# A nanobody against BolA-like protein 3

A histidine sat in the middle of our site on BolA-like protein 3 from Protostomia, where a helix ran alongside an exposed strand. The binder facing it was a nanobody. All the structures and effects that follow came from a structural model, so they are plausible predictions that no experiment has checked.

Target: MLRIFRSARLYLPAIARRGYCDANIDLTEGEKKIISVLKTKFPSATKVEAQDISGGCGAMYTVFVEAEEFRGQRTIKQHRMVNEALKEEIKDMHGLRITTGVPG

Starting nanobody: QVQLQESGGGLVQAGGSLRLSCAASGFTNPIDYMGWYRQAPGKEREFVAAIDGDGNLDYADSVKGRFTISRDNAKNTVYLQMNSLKPEDTAVYYCAAAEYDGGYSIFYWGQGTQVTVSS

Modelled complex:
Amino acid sequence: MLRIFRSARLYLPAIARRGYCDANIDLTEGEKKIISVLKTKFPSATKVEAQDISGGCGAMYTVFVEAEEFRGQRTIKQHRMVNEALKEEIKDMHGLRITTGVPG
Amino acid sequence: QVQLQESGGGLVQAGGSLRLSCAASGFTNPIDYMGWYRQAPGKEREFVAAIDGDGNLDYADSVKGRFTISRDNAKNTVYLQMNSLKPEDTAVYYCAAAEYDGGYSIFYWGQGTQVTVSS
């Protein structure tokens, strides 16, 4: 019997948390922190995503931010704005992969 | 492997000058951004200056007119000329660089070099 303590039909617990399934059920604490910071720094953002791409070690993340303030800015400037918003969080990273978008 | 190696830090009297260098190696895509950040004791890391792949420059207000960023593309090296140094410029200075890979930027940073400005 697989030890899935599903006392209810609510959220599936993260059984194999290490990057097994790209259909992520739960975000890591590091991913949650990054998303929270980005939502605070870009309060008008329409999409904010973060994923640990270092196997859960927090060494490298990919992030996506869609926000109106990026409109009319060159791509590297948009990415710099995101990098600087995470200035405290990047101290513990080896690298940060950034993409951005402008709301439709 | 990507590496950023800072040099040129040290102790200097107020009003003096220093020149920082940061050599980048191990990049496989164009480096589309190089810049400097600093962190003073008990403070958060802050932006200082940057130069992008088109040669556009940006400076923090606190250093405008005193600091000059420049880049030697043949050496993949960025420089920060710091003139008229003040005690509040005391910090660890970190080099940063980003490569652009067809839709995203990957940012990297160095280990830092100490600058101490004595009064």
């Amino acid at each position: 019997m697989l030890r899935i303590f599903r006392s209810a039909r609510l959220y599936l617990p993260a059984i194999a948390r290490r990057g097994y399934c790209d259909a992520n059920i739960d975000l890591t604490e590091g991913e949650k922190k990054i998303i929270s910071v980005l939502k605070t720094k870009f309060p008008s953002a329409t999409k904010v995503e973060a994923q640990d791409i270092s196997g859960g070690c927090g060494a490298m993340y990919t992030v996506f931010v869609e926000a109106e303030e990026f409109r009319g800015q060159r791509t590297i400037k948009q990415h710099r704005m995101v990098n600087e918003a995470l200035k405290e969080e990047i101290k513990d990273m080896h690298g940060l992969r950034i993409t951005t978008g402008v709301p439709g | 492997q990507v590496q950023l190696q800072e040099s040129g830090g040290g102790l200097v009297q107020a009003g003096g000058s220093l020149r920082l260098s940061c050599a980048a190696s191990g990049f496989t895509n164009p480096i589309d951004y190089m810049g400097w950040y600093r962190q003073a004791p008990g403070k958060e890391r802050e932006f200082v200056a940057a130069i992008d792949g088109d040669g556009n420059l940006d400076y923090a207000d606190s250093v405008k007119g005193r600091f000059t960023i420049s880049r030697d593309n043949a050496k993949n090296t960025v420089y920060l000329q710091m003139n008229s140094l003040k005690p509040e410029d005391t910090a660890v200075y970190y080099c940063a660089a980003a490569e652009y890979d067809g839709g995203y930027s990957i940012f990297y940073w160095g280990q830092g070099t100490q600058v101490t400005v004595s009064s």

That histidine was the target's H79. The nanobody's CDR3 paired with the strand beside it, while CDR1, CDR2 and the framework met the helix and its surroundings. Numbering is sequential along each chain and follows no antibody scheme.

## CDR3 along the strand and helix

The first trial, Y104->A, removed a CDR3 ring that lay against the target's R97 and T99. The predicted effect was strongly positive, and this became the running best. Alanine still touched R97, though it left T99, and the binder's W109 lost a hydrogen bond to the target's I90 backbone. Perhaps the ring had crowded the strand.

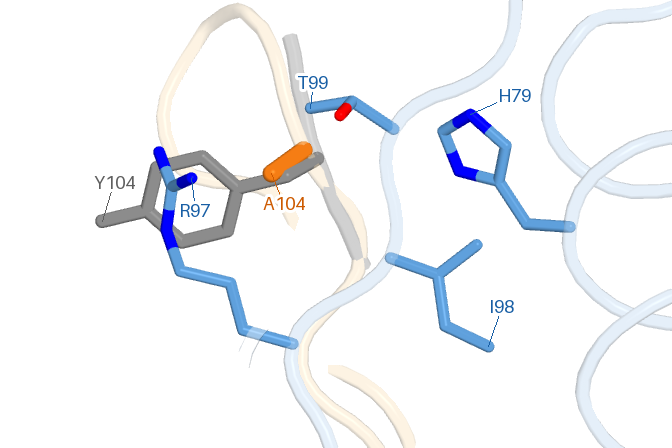
Y104->A, with the old side chain in gray, the new in orange, and target H79, R97, I98 and T99 in blue. Each close-up shows one of several predicted models, with close polar atoms joined by dashes; the text counts only contacts that most of the models share.

Next, A104->N replaced that alanine beside the target's R97. This variant was predicted to bind much more weakly. Asparagine kept the contact and added a hydrogen bond to target T99, but the binder's Y108 came away from target H94. The new bond apparently could not pay for the extra bulk.

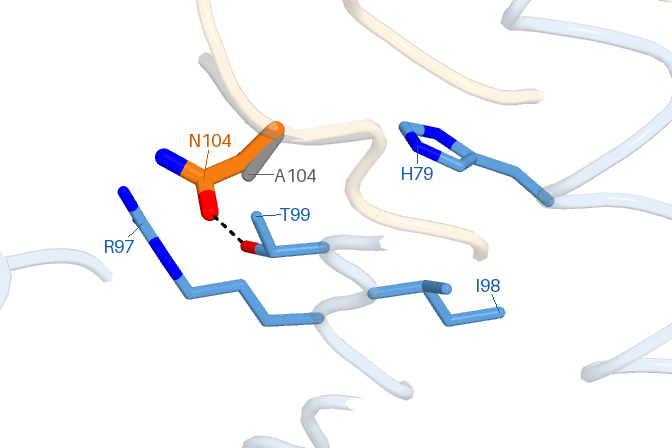
A104->N near target R97 and T99, with the old binder laid onto the new pose.

F107->L changed a CDR3 residue whose ring rested on the target's H79, N83 and I98, and whose backbone bonded to L96. The substitution was expected to reduce affinity sharply. No reliable pose emerged, so I can only infer that leucine was a poor stand-in for a broad, flat ring.

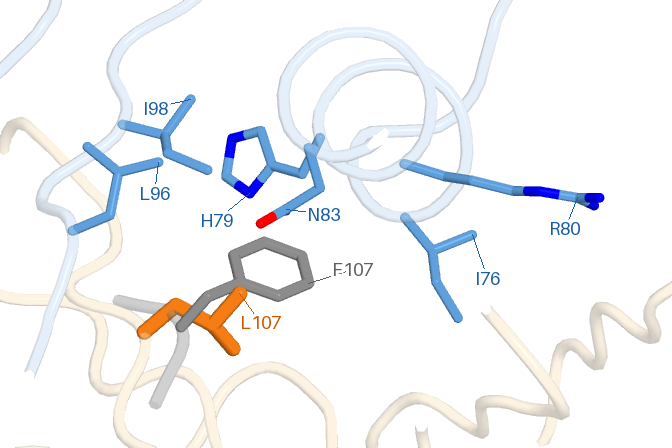
F107->L among target H79, N83, L96 and I98.

Y33->E/D52->W/F107->S altered the same ring, along with a CDR1 tyrosine on the target's I76 and R80 and a CDR2 aspartate paired with its R74. The combination was predicted to be highly deleterious. The model could not place this binder with confidence, and lost packing or the lost charge might each have contributed.

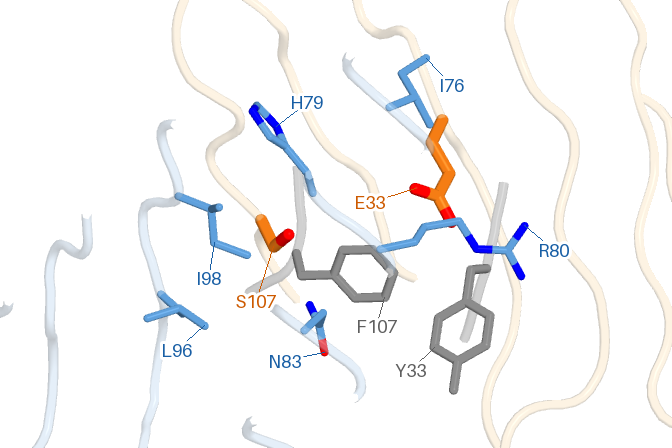
F107->S and Y33->E, with target I76, H79, R80 and N83.

With A104->L, a larger hydrophobic residue took the alanine's place against target R97. The predicted effect was strongly negative, so alanine stayed. The pose was uncertain, but aromatic, polar and aliphatic residues had now all trailed alanine, which suggested a limit on size.

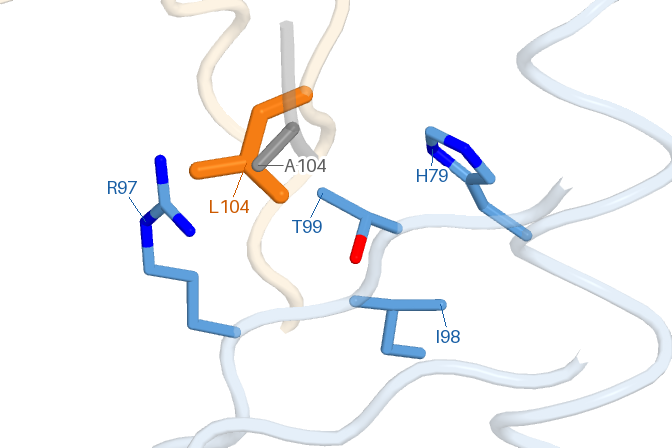
A104->L near target R97 and T99, with the variant laid onto the earlier pose.

## The loops facing the target's arginines

G102->D put an acid at a CDR3 position with no consistent target contact. This was expected to enhance affinity, and it joined A104 in the running best. The aspartate only grazed the target's R97, but the neighbouring binder residue D101 gained a backbone hydrogen bond to that arginine. Charge attraction or a shift in the loop may have helped.

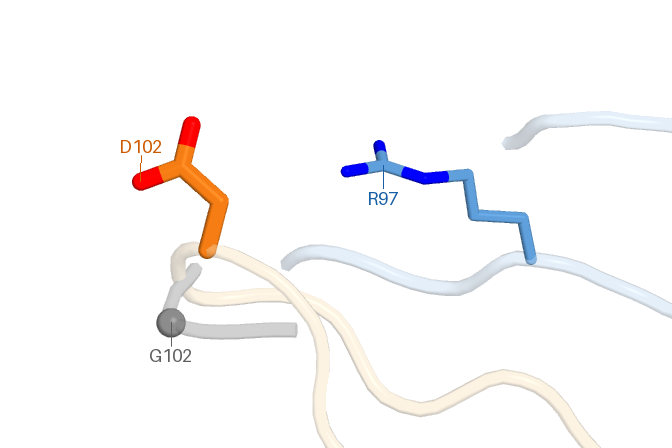
G102->D beside target R97.

D32->E/Y33->F/N56->D took us to CDR1 and CDR2. There, D32 brushed the target's I76, Y33 leaned on its I76 and R80, and N56 just reached its R74. The variant was predicted to bind more tightly, and all three substitutions were carried forward. E32 now settled against I76, F33 kept the tyrosine's contacts, and D56 formed a salt bridge with R74, while framework E44 lost its packing with target E88. The salt bridge offered an attractive explanation, but the trial did not isolate it.

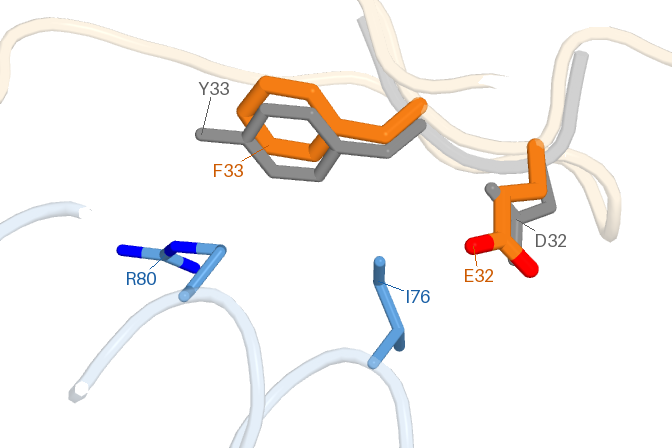
Y33->F and D32->E, with target I76 and R80.

D56->W/D102->Y/A104->Q replaced the acid paired with target R74, the acid skimming R97, and the alanine resting on R97. Much weaker binding was predicted. Tryptophan lay against R74, tyrosine found no lasting partner, and glutamine touched and hydrogen-bonded to R97. Elsewhere, the binder's Q39 and D101 lost hydrogen bonds to target K91 and R97, respectively, and its Y108 left target G95. Removing the acids, crowding position 104, or both could have been responsible.

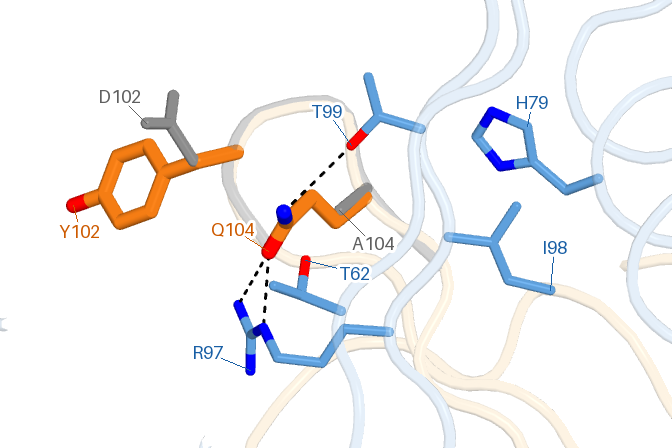
A104->Q and D102->Y, with target H79, R97 and T99.

In G103->N/A104->R/I106->Q, the original glycine lightly contacted the target's H79 and T99, while the other two residues lay against R97. Together they were expected to reduce affinity greatly, and no dependable pose was found. A long, positive side chain beside R97 seemed unfavorable, although the other substitutions could have mattered as much.

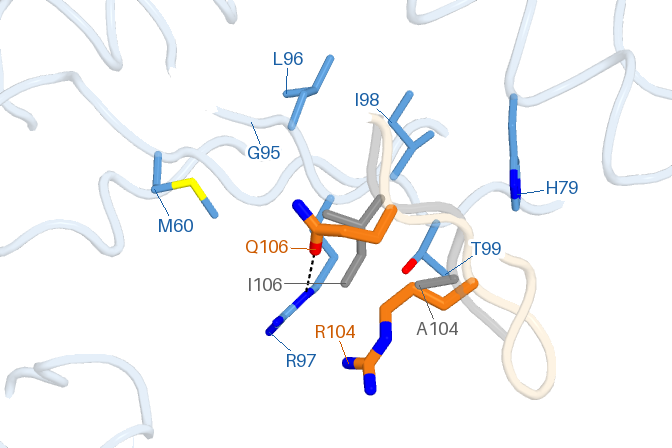
A104->R and I106->Q, with target H79 and the strand from G95 to T99.

D101->E lengthened a CDR3 acid that held target R97 through a salt bridge and a backbone hydrogen bond. It was predicted to be roughly neutral, and the running best kept aspartate. Glutamate preserved the salt bridge but lost the hydrogen bond, and the binder's W109 slipped off target G95. Charge probably mattered more here than exact reach.

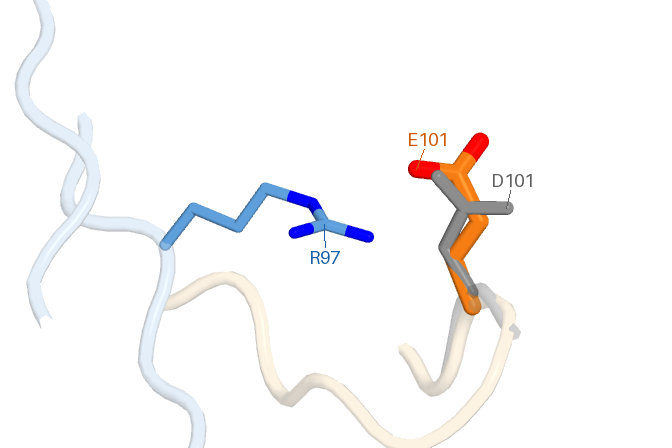
D101->E beside target R97.

## The surface around the target's H79

F107->S, now on its own, removed the ring that touched the target's H79, R80, N83 and I98 in the running best. The predicted effect was large and negative. The binder had no trustworthy placement, plausibly because serine left that surface uncovered.

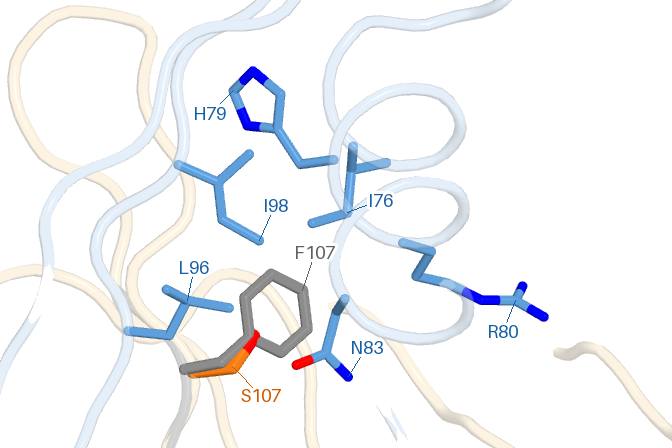
F107->S near target H79, R80, N83 and I98, with the variant laid onto the earlier pose.

F107->H offered those same target residues a different aromatic ring. It was predicted to be severely deleterious, and its pose was unresolved. Histidine is smaller and more polar than phenylalanine, so flatness alone appeared insufficient.

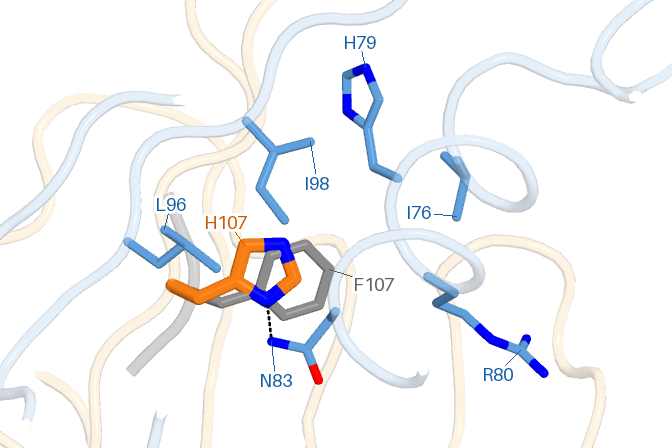
F107->H among target H79, R80, N83 and I98.

S105->Y changed a CDR3 serine that touched and hydrogen-bonded to the target's H79 while pairing, backbone to backbone, with its I98. The tyrosine variant was predicted to bind far more weakly. Its contacts could not be assigned reliably, but a large ring may not have fitted so close to the helix.

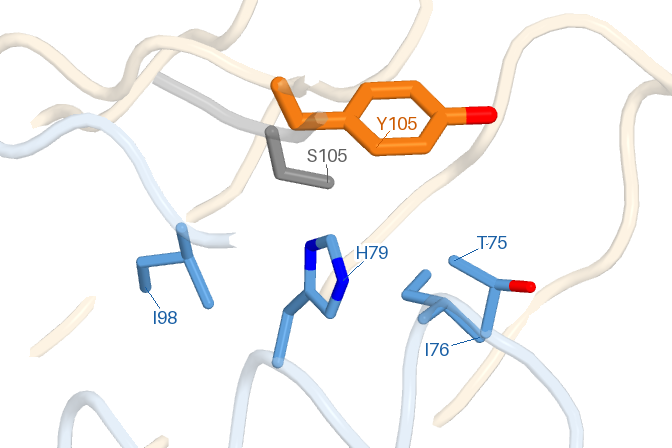
S105->Y, with target T75, I76, H79 and I98.

S105->T added a methyl group to that serine between target H79 and I98. This was expected to reduce affinity substantially. Threonine retained all the serine's contacts, yet the binder's Q39 lost its hydrogen bond to target K91, and its Y108 lost touch with target G95. The local contacts did not explain so large a penalty, though the branch may have nudged the whole binder.

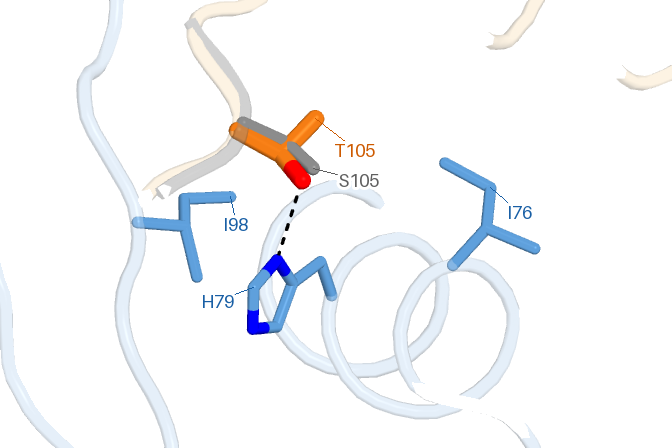
S105->T, with target I76, H79 and I98.

S105->Q exchanged the serine bonded to target H79 for a longer, flexible amide. The predicted effect was strongly negative, with no convincing pose. Like tyrosine and threonine, glutamine can form hydrogen bonds, so size seemed the common problem.

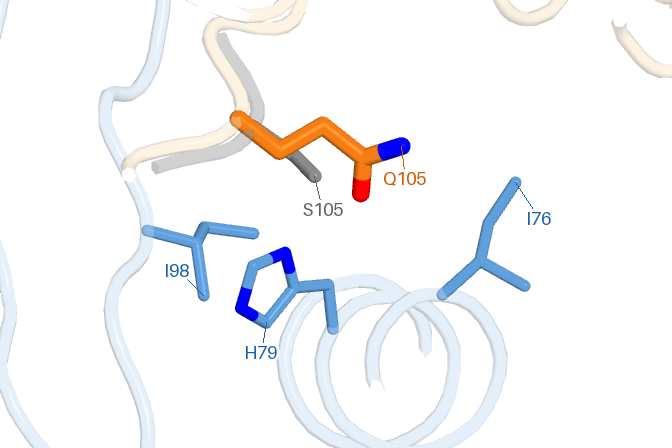
S105->Q, with target I76, H79 and I98.

F107->I put a branched hydrophobic side chain in place of the ring on target H79, R80, N83 and I98. It was predicted to be very deleterious, and the running best stood. The binding geometry was uncertain; as with leucine, hydrophobicity without the ring's shape apparently fell short.

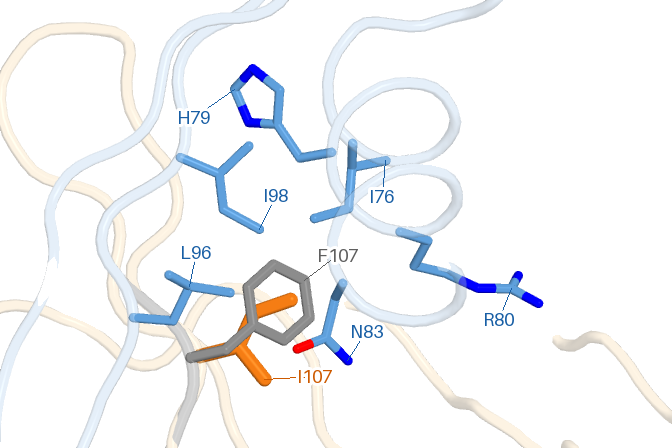
F107->I near target H79, R80, N83 and I98, with the variant laid onto the earlier pose.

## The interface as a whole

The best design overall carried D32->E/Y33->F/N56->D/G102->D/Y104->A and was predicted to bind far more tightly than the start, with a confidently modelled interface.

Its sequence: QVQLQESGGGLVQAGGSLRLSCAASGFTNPIEFMGWYRQAPGKEREFVAAIDGDGDLDYADSVKGRFTISRDNAKNTVYLQMNSLKPEDTAVYYCAAAEYDDGASIFYWGQGTQVTVSS

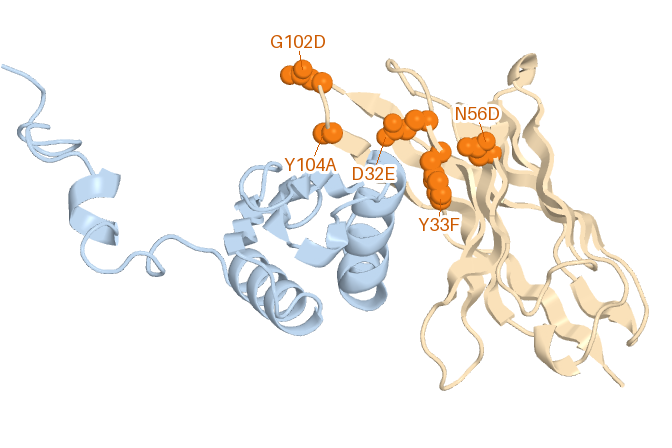
The final complex, with the target pale blue, the binder pale orange, and side chains that differ from the start as orange spheres.

So what did this target want? The predictions favored a CDR3 whose backbone paired with the target's L96 and I98, with phenylalanine at binder position 107, serine at 105 and a small alanine at 104. Around that core, the binder's F33 and F47 covered the target's I76 and R80 between them, while framework Y37, Q39 and W109 supplied hydrogen bonds.

The predictions also favored acids opposite the target's basic residues: binder D52 and D56 at R74, D58 at R80, E44 at K87, and either acid at 101, with D102 nearby, at R97. They disfavored enlarging binder positions 104 or 105, even with side chains able to hydrogen-bond, and trading the phenyl ring at 107 for something smaller, more polar or aliphatic.